The binder covers a mostly helical face of an HTH hxlR-type domain-containing protein from Enterococcaceae, where acidic side chains surround small hydrophobic patches. It is an antibody Fv, with heavy (HC) and light (LC) chains each numbered sequentially. All structures here are computed, and every verdict on binding is a model's judgment of the interface rather than a measurement.

Target, possibly one domain of the protein: METKKINYTLCPKFEKAFSILGKKWNGLIIDVLLEEHGQRFVELSKTIPMLSDRVLAERLKELEEEQIVKKEEHLYVLTDKGVALQESFASVKRWSEEWCDAKEA

Starting binder: VH: EVQLQQSGAEIVRSGASVKLSCAASGFTSTKFFMHWVKQRPEQGLEWIGWITLSYGVTAYAPKFQGKATMTADTSSNTAYLQLSRLTSEDTAVYFCNGRDLYSVRGPFQYWGQGTTLTVSS VL: DVLMTQTPLSLPVSLGDQASISCRSSQSLVGMSGKNKLEWYLQKPGQSPKLLIYKASNRQSGVPDRFSGSGSGTDFTLKISRVEAEDLGVYYCFQNLYLPYTFGGGTKLEIK

The predicted pose of the binder on its target:
């Protein structure tokens, strides 16, 4: 007699959302654009100095493919899909201010 | 030149609803956030929320969730503020404020003239 | 919510005086870009608010240079070097870093 295996499936839409938002730098890039709409590449690079230009370019391309960011007249801007993250990010920021320690050695 | 024209003064009974409008003209940019601001006599300014004119994406102050509903009509470049279940606390002047947050030319803003809402018993 | 506290509530002045208005926030207003998301507005009687200062210290186009903004973090100041009659009205600070965005309670600049 074979033992029946049980498989669990994550919510596909939520799994997709975290495949984007859980990738290093994506949240910070989005948050910079939520704060200051319309940034040149060099401005984003200066705002996140820990992020190399090569990785920044790669992340921006990925965010464009996900239709969260687009490029208009040499500026990176949020789409309406990207702007819709405003309230979600506000909630995460409130949570982080209460529960997270920012000072690291 | 962008101009924001708000709808005229309203006198509305307590318990009813009202829909205020803010029409943008001279608009050459597709990237506007329309903010709504409430002002009661001697109580200053309160931010209600914003809506994008392009796709109608919104953010609300928690105090106004369930009270206010913002919508937009992209064909007429008009934003709407609907207020429901009116009480005397809703008697105020309501301003729209358009902000161009995607422009290379910086964060320019434009104000409507304000709409006075009076809620009667 | 970020509490914005303005002082004084009323500021009587003589024309030509220097005026100084304080705004204090309950949280730092320094964004990820290193810029303070703090604005100053003037509302004259019967008019819509008018933006004077953005990002704490940048004068909006068309605002006279007698207006200056300063401060960082939680403490901000608007100064008017020589008050003119057209400067009278209610001044508001406004933060646009944290949702919901919030105004200070206002400071009425008026003639003695």
């Amino acid at each position: 007699m074979e033992t029946k295996k049980i498989n669990y499936t994550l919510c596909p839409k939520f799994e997709k959302a975290f495949s984007i938002l859980g990738k290093k730098w994506n949240g910070l890039i989005i948050d910079v654009l939520l704060e200051e709409h319309g940034q040149r590449f060099v401005e984003l690079s200066k705002t996140i100095p820990m992020l190399s230009d090569r990785v920044l370019a790669e992340r921006l391309k990925e965010l464009e493919e996900e239709q969260i960011v687009k490029k208009e007249e040499h500026l990176y801007v949020l789409t309406d899909k990207g702007v819709a993250l405003q309230e979600s990010f506000a909630s995460v920021k409130r949570w982080s201010e209460e529960w997270c320690d920012a000072k690291e050695a | 030149e962008v101009q924001l024209q708000q709808s005229g003064a309203e006198i509305v009974r307590s318990g009813a609803s009202v829909k205020l409008s803010c029409a943008a003209s001279g608009f050459t940019s597709t990237k506007f956030f329309m903010h709504w601001v409430k002002q009661r006599p001697e109580q200053g300014l309160e931010w209600i929320g914003w809506i994008t004119l392009s796709y109608g994406v919104t953010a609300y102050a928690p105090k106004f969730q369930g009270k206010a509903t913002m919508t937009a009509d992209t064909s007429s470049n008009t934003a709407y503020l609907q207020l429901s279940r009116l009480t005397s606390e809703d008697t105020a002047v309501y301003f729209c404020n358009g902000r161009d947050l995607y422009s290379v030319r910086g964060p320019f803003q434009y104000w409507g003239q304000g709409t006075t809402l009076t809620v009667s018993s | 919510d970020v509490l914005m506290t303005q002082t004084p509530l009323s500021l009587p002045v003589s024309l030509g005086d220097q005026a100084s208005i304080s705004c204090r926030s309950s949280q730092s207003l320094v964004g990820m870009s290193g810029k303070n998301k703090l604005e100053w507005y003037l509302q004259k009687p019967g008019q819509s608010p008018k933006l004077l200062i953005y990002k704490a210290s940048n004068r909006q186009s068309g605002v006279p240079d007698r207006f200056s903004g300063s401060g960082s973090g939680t403490d901000f100041t608007l100064k008017i070097s020589r008050v003119e009659a057209e400067d009278l009205g209610v001044y508001y600070c406004f933060q646009n870093l944290y949702l919901p965005y919030t105004f200070g309670g206002g400071t009425k600049l008026e003639i003695k």

At the outset, the HC lies over target His37, Asp80 and Val83, while the LC's first binding loop, CDR-L1, meets target Glu35 and Glu36. Each design is built on and compared with the incumbent, the best design so far.

## Design 1: HC 55

Q: HC Tyr55, in CDR-H2, rests against target Asp80 and makes a backbone hydrogen bond to it. Suppose someone swaps in Tyr55Gly. Would that be a predicted upgrade for binding?

A: Yes, an upgrade, and it becomes the incumbent. Gly55 keeps the backbone bond, and HC Lys31 gains a salt bridge to Asp80. Removing the ring may give this carboxylate more room for polar partners.

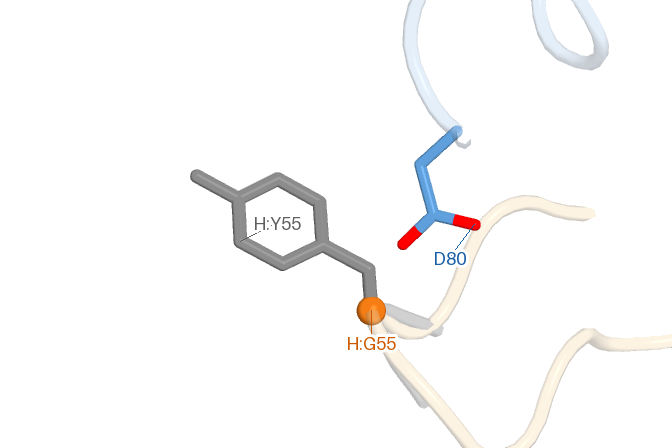
HC Tyr55Gly beside target Asp80, with the old side chain gray, the new residue orange and the target blue. Dashes in these pictures mark polar contacts in a single prediction; only those that persist from model to model count as bonds in the text.

## Design 2: HC 101 and LC 37

Q: HC Leu101, in CDR-H3, grazes target His37. LC Lys37, in CDR-L1, lies against Glu35, hydrogen-bonds to its backbone and forms a salt bridge with Glu36. Weaker or stronger in the model: the binder with HC Leu101Arg and LC Lys37Tyr?

A: Stronger, and both mutations are carried forward. Arg101 packs against His37 and bonds to its backbone, while Tyr37 packs against and hydrogen-bonds to both glutamates. These contacts seem to outweigh the lost salt bridges and hydrogen bonds, including those Lys31 and Gly55 made to Asp80. Neither mutation can take the credit alone.

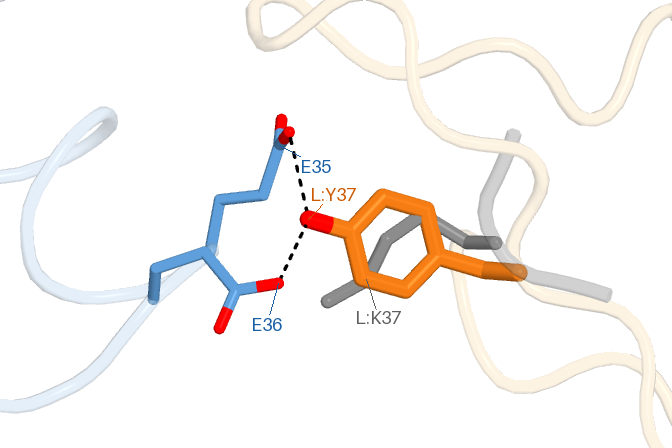
LC Lys37Tyr beside target Glu35 and Glu36.

## Design 3: HC 33

Q: HC Phe33, in CDR-H1, sits against target Val83. Does Phe33Glu reduce the binder's predicted affinity?

A: Yes, sharply, so the incumbent stays. Glu33 finds no stable partner, and HC Trp50 loses its hydrogen bond to target Gln86. A carboxylate is probably a poor cover for a hydrophobic valine, especially on an acidic surface.

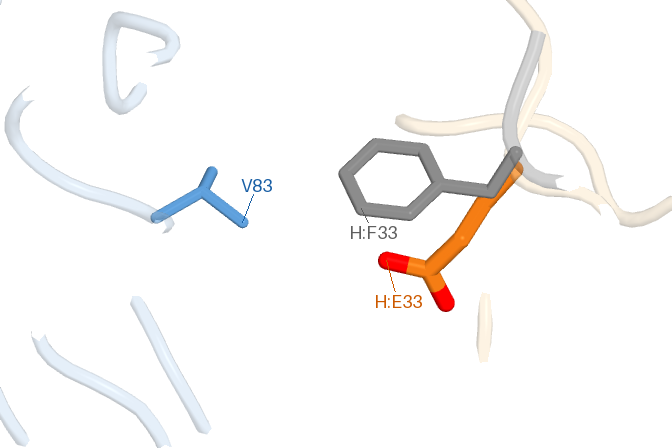
HC Phe33Glu near target Val83.

## Design 4: HC 57 and 58

Q: In CDR-H2, HC Val57 packs against target Asp80 and Ala84, and HC Thr58 just brushes Glu87. Is the variant with Val57Leu and Thr58Arg expected to bind more tightly than the incumbent?

A: No, much less tightly, and both are dropped. Leu57 trades Ala84 for Val83, Arg58 makes no lasting contact, and HC Val104 leaves target Leu34 and Val83. The larger side chains may disturb the fit, though their effects cannot be separated.

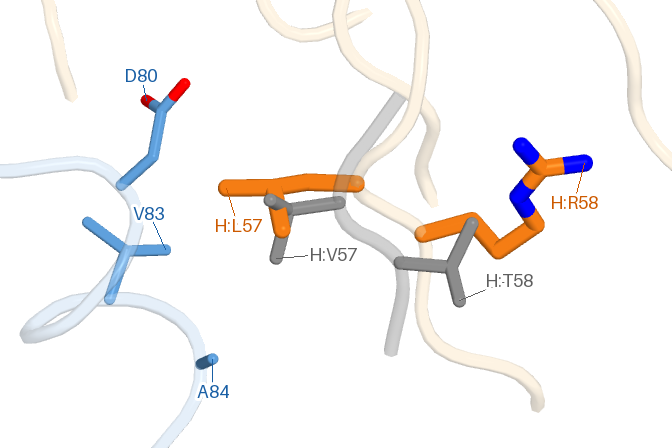
HC Val57Leu and Thr58Arg with target Asp80, Val83 and Ala84.

## Design 5: LC 33

Q: LC Ser33, in CDR-L1, hydrogen-bonds to target Glu35 through both backbone and side chain. How does Ser33Thr look for predicted binding?

A: Promising: binding improves, and this is the new incumbent. Thr33 keeps both bonds and also packs against Glu35. Its extra methyl group likely fills a little space without sacrificing the hydroxyl. Elsewhere, HC Gln65 gains a hydrogen bond to target Glu87.

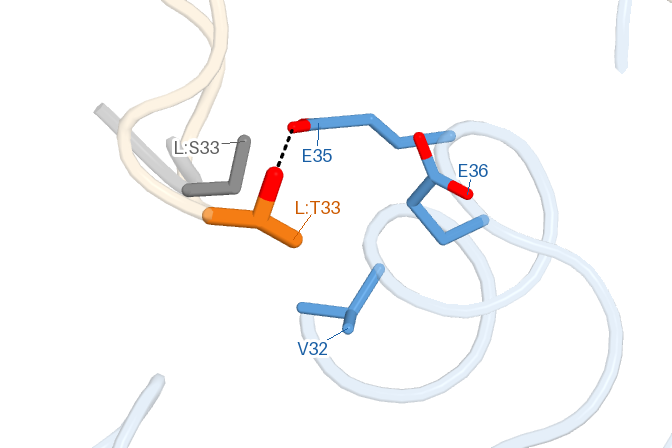
LC Ser33Thr among target Val32, Glu35 and Glu36.

## Design 6: LC 33

Q: LC Thr33 now holds target Glu35 by packing and hydrogen bonds. Would swapping in Thr33Pro be an upgrade in the model?

A: No, a large downgrade, and Thr33 stays. The model cannot place this binder with confidence, so there are no new contacts to read. Proline has neither a hydroxyl nor a backbone NH, which plausibly breaks the hold on Glu35.

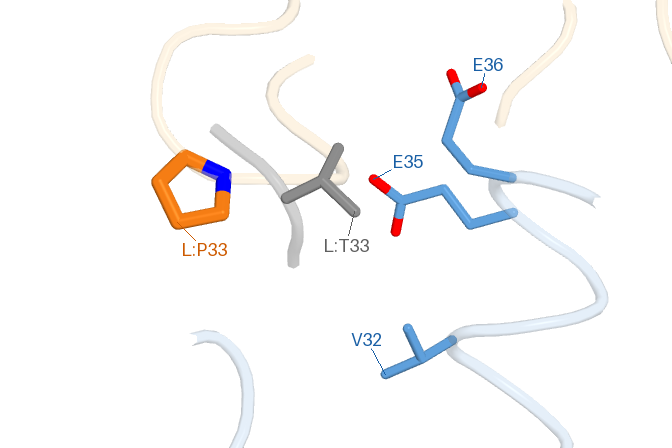
LC Thr33Pro, laid onto the earlier design's pose, with target Val32, Glu35 and Glu36.

## Design 7: HC 102

Q: HC Tyr102, in CDR-H3, packs against target His37 and Val83, and hydrogen-bonds to the Asp80 side chain and the backbones of Thr79 and Asp80. Weaker or stronger, as computed: the binder with Tyr102Trp?

A: Neither, so the incumbent keeps Tyr102. Trp102 packs against His37, Asp80 and Val83 and bonds to the backbone of Leu78. A broader aromatic ring apparently makes up for the tyrosine's lost bonds.

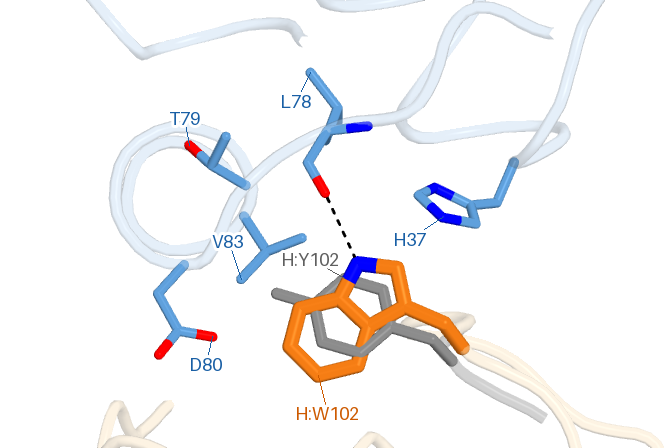
HC Tyr102Trp with target His37, Leu78, Thr79, Asp80 and Val83.

## Design 8: HC 59 and LC 37

Q: HC Ala59, in CDR-H2, lightly touches target Gln86 and Glu87, while LC Tyr37 packs against and bonds to Glu35 and Glu36. Do HC Ala59Ser and LC Tyr37Leu together reduce predicted affinity?

A: Yes, they reduce it, and neither is kept. Ser59 gains a hydrogen bond to Glu87, but HC Gln65 loses its own. Leu37 retains only packing against Glu35. The missing tyrosine hydroxyl is a plausible cause, though this pairing cannot establish it.

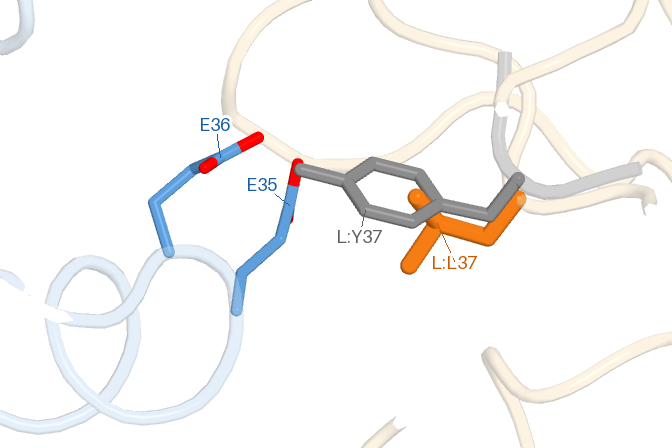
LC Tyr37Leu beside target Glu35 and Glu36.

## Design 9: HC 102

Q: HC Tyr102 spans target His37 and Val83 and bonds to Thr79 and Asp80. Does the Tyr102Ser variant bind more tightly than the incumbent in the model?

A: No, less tightly, and it is set aside. Ser102 only skims His37 and Gly38. Since tryptophan is tolerated and serine is not, the ring's size and reach seem to matter more than simply having a hydroxyl.

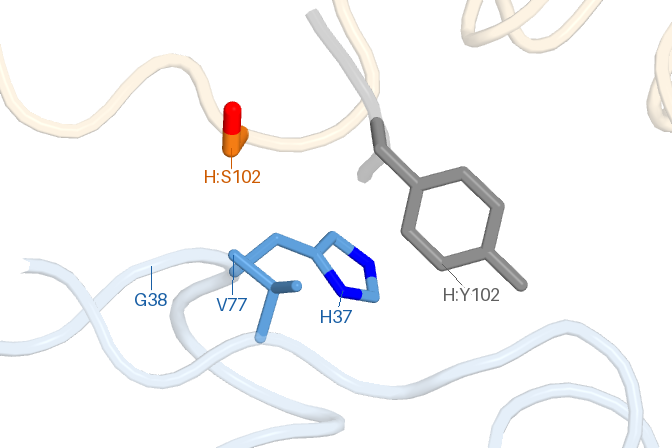
HC Tyr102Ser with target His37, Gly38 and Val77, the old binder laid onto the new pose.

## Design 10: LC 33

Q: LC Thr33 nestles against target Glu35 and hydrogen-bonds to it. How does Thr33Tyr look for computed binding?

A: Very poor; binding deteriorates greatly, and threonine remains. No reliable pose emerges. Tyrosine has a hydroxyl, but carries it on a ring probably too bulky for a site that accepts serine and threonine.

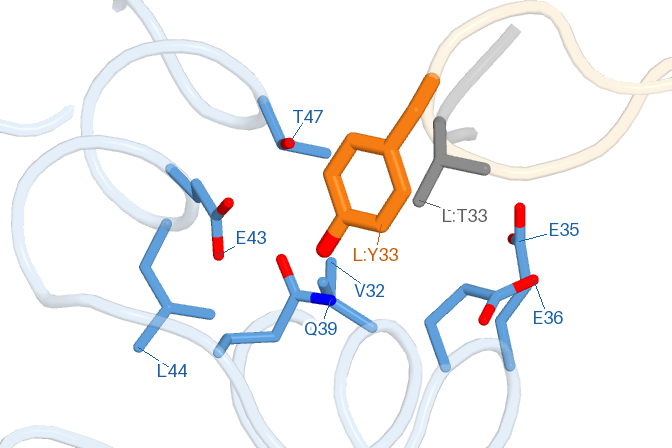
LC Thr33Tyr, laid onto the earlier design's pose, with target Val32, Glu35, Glu36, Gln39, Glu43, Leu44 and Thr47.

## Design 11: HC 102 and LC 101

Q: HC Tyr102 contacts target His37, Thr79, Asp80 and Val83, and LC Tyr101, in CDR-L3, hydrogen-bonds to Gln86. Suppose HC Tyr102Lys and LC Tyr101Leu go in together. Is that a predicted upgrade?

A: No, a steep downgrade, and both are discarded. Lys102 hardly reaches His37 and Gly38, and Leu101 has no steady partner. Gln86 also loses its bond to HC Trp50. Both tyrosine sites give up their contacts, so either mutation could be responsible, or both.

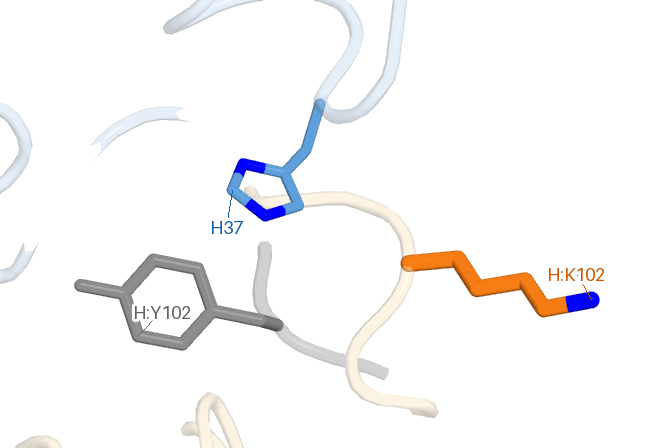
HC Tyr102Lys near target His37, the old binder laid onto the new pose.

## Design 12: HC 33

Q: HC Phe33 still covers target Val83, in an incumbent that now carries LC Thr33. Weaker or stronger by prediction: this binder with HC Phe33Glu?

A: Far weaker, as before, so Phe33 stays. This time Glu33 hydrogen-bonds to target Gln86, but HC Trp50 loses its bond there and its packing against Val83. The new polar contact apparently cannot replace the aromatic cover.

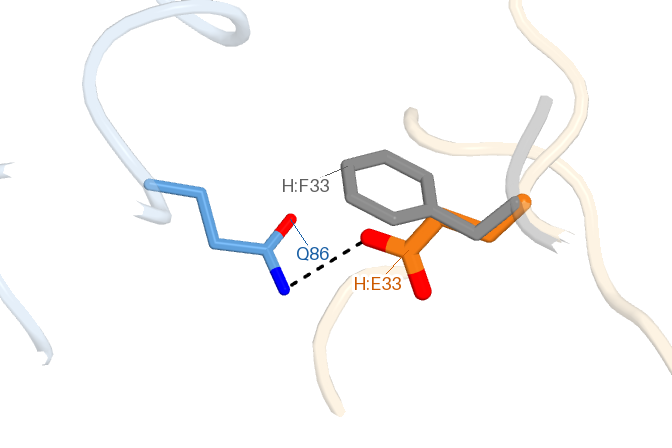
HC Phe33Glu near target Gln86, the old binder laid onto the new pose.

## Design 13: HC 55

Q: HC Gly55 now makes only glancing contact with target Asp80. Does Gly55Thr reduce the expected affinity?

A: Yes, greatly, and glycine is retained. Thr55 packs against Asp80, but HC Val57 leaves that residue, and the hydrogen bonds from HC Trp50 to Gln86 and HC Gln65 to Glu87 disappear. Glycine outperforms both tyrosine and threonine, suggesting that this loop needs its small size or backbone freedom.

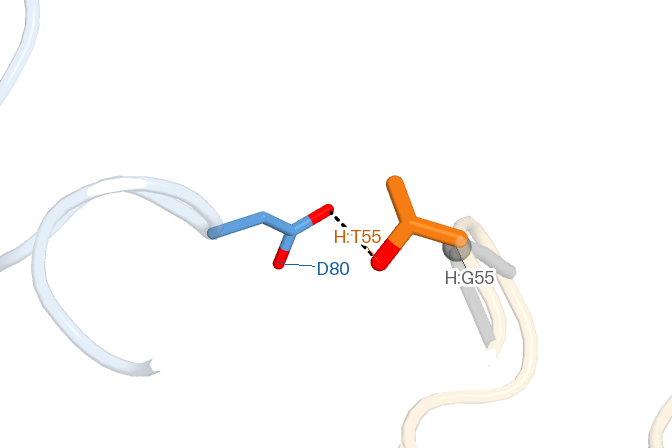
HC Gly55Thr beside target Asp80.

## Design 14: HC 33 and 54

Q: HC Phe33 leans on target Val83, and HC Ser54, in CDR-H2, grazes Asp80. Is the variant with Phe33Val and Ser54Asp predicted to bind more tightly than the incumbent?

A: No, less tightly, and neither mutation is adopted. Val33 makes no consistent contact, and Asp54 puts a negative charge close to Asp80. Lost packing and repulsion are both plausible causes, with their shares unknown.

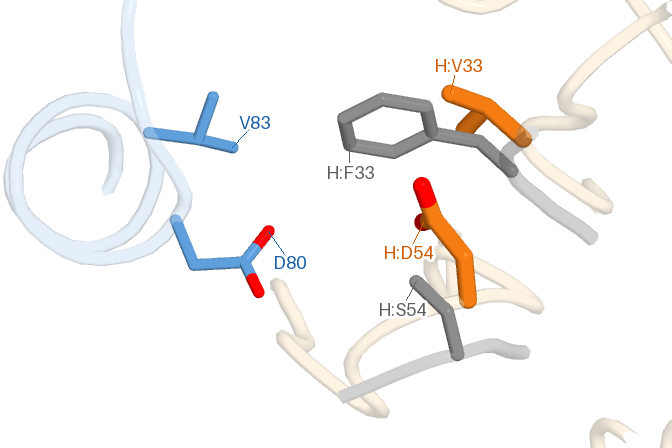
HC Ser54Asp and Phe33Val with target Asp80 and Val83.

## Design 15: LC 37

Q: LC Tyr37 lies across target Glu35 and Glu36, hydrogen-bonding to each. How does Tyr37Ser look for modelled binding?

A: Poor; binding deteriorates, and the incumbent stands. Ser37 scarcely touches Glu35. Leucine in design 8 lacks the hydroxyl and serine lacks the reach, so tyrosine likely suits this site by offering both.

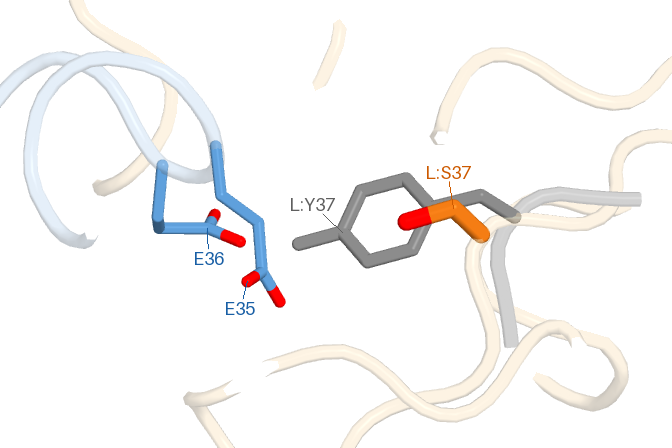
LC Tyr37Ser beside target Glu35 and Glu36.

## What the target wants

The best overall is design 5, carrying HC Tyr55Gly, HC Leu101Arg, LC Lys37Tyr and LC Ser33Thr. It is predicted to bind far better than the starting binder, with a confidently modelled interface.

Final binder: VH: EVQLQQSGAEIVRSGASVKLSCAASGFTSTKFFMHWVKQRPEQGLEWIGWITLSGGVTAYAPKFQGKATMTADTSSNTAYLQLSRLTSEDTAVYFCNGRDRYSVRGPFQYWGQGTTLTVSS VL: DVLMTQTPLSLPVSLGDQASISCRSSQSLVGMTGKNYLEWYLQKPGQSPKLLIYKASNRQSGVPDRFSGSGSGTDFTLKISRVEAEDLGVYYCFQNLYLPYTFGGGTKLEIK

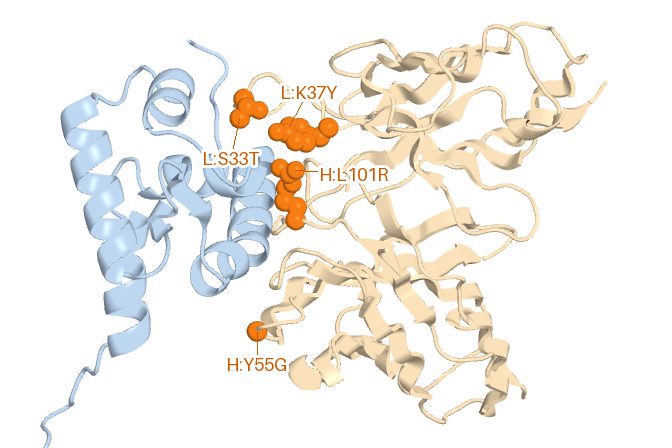
The final complex, with the target pale blue, the binder pale orange and side chains that differ from the start as orange spheres.

Around target Val83 and His37, the predictions favor aromatic cover: phenylalanine at HC 33, and tyrosine or tryptophan at HC 102. At Glu35 and Glu36, they favor a small hydroxyl-bearing residue at LC 33, preferably threonine, and tyrosine at LC 37. Near Asp80, they favor glycine at HC 55.

HC Trp50 and LC Tyr101 bond to target Gln86, while HC Val57 and Val104 add packing, though none is tested alone. HC Arg101 likewise arrives only as half of a pair.

The predictions argue against glutamate at HC 33, proline or a bulky ring at LC 33, threonine or tyrosine at HC 55, and serine at HC 102 or LC 37. Less certainly, they discourage an acid beside Asp80 and larger residues at HC 57 and 58.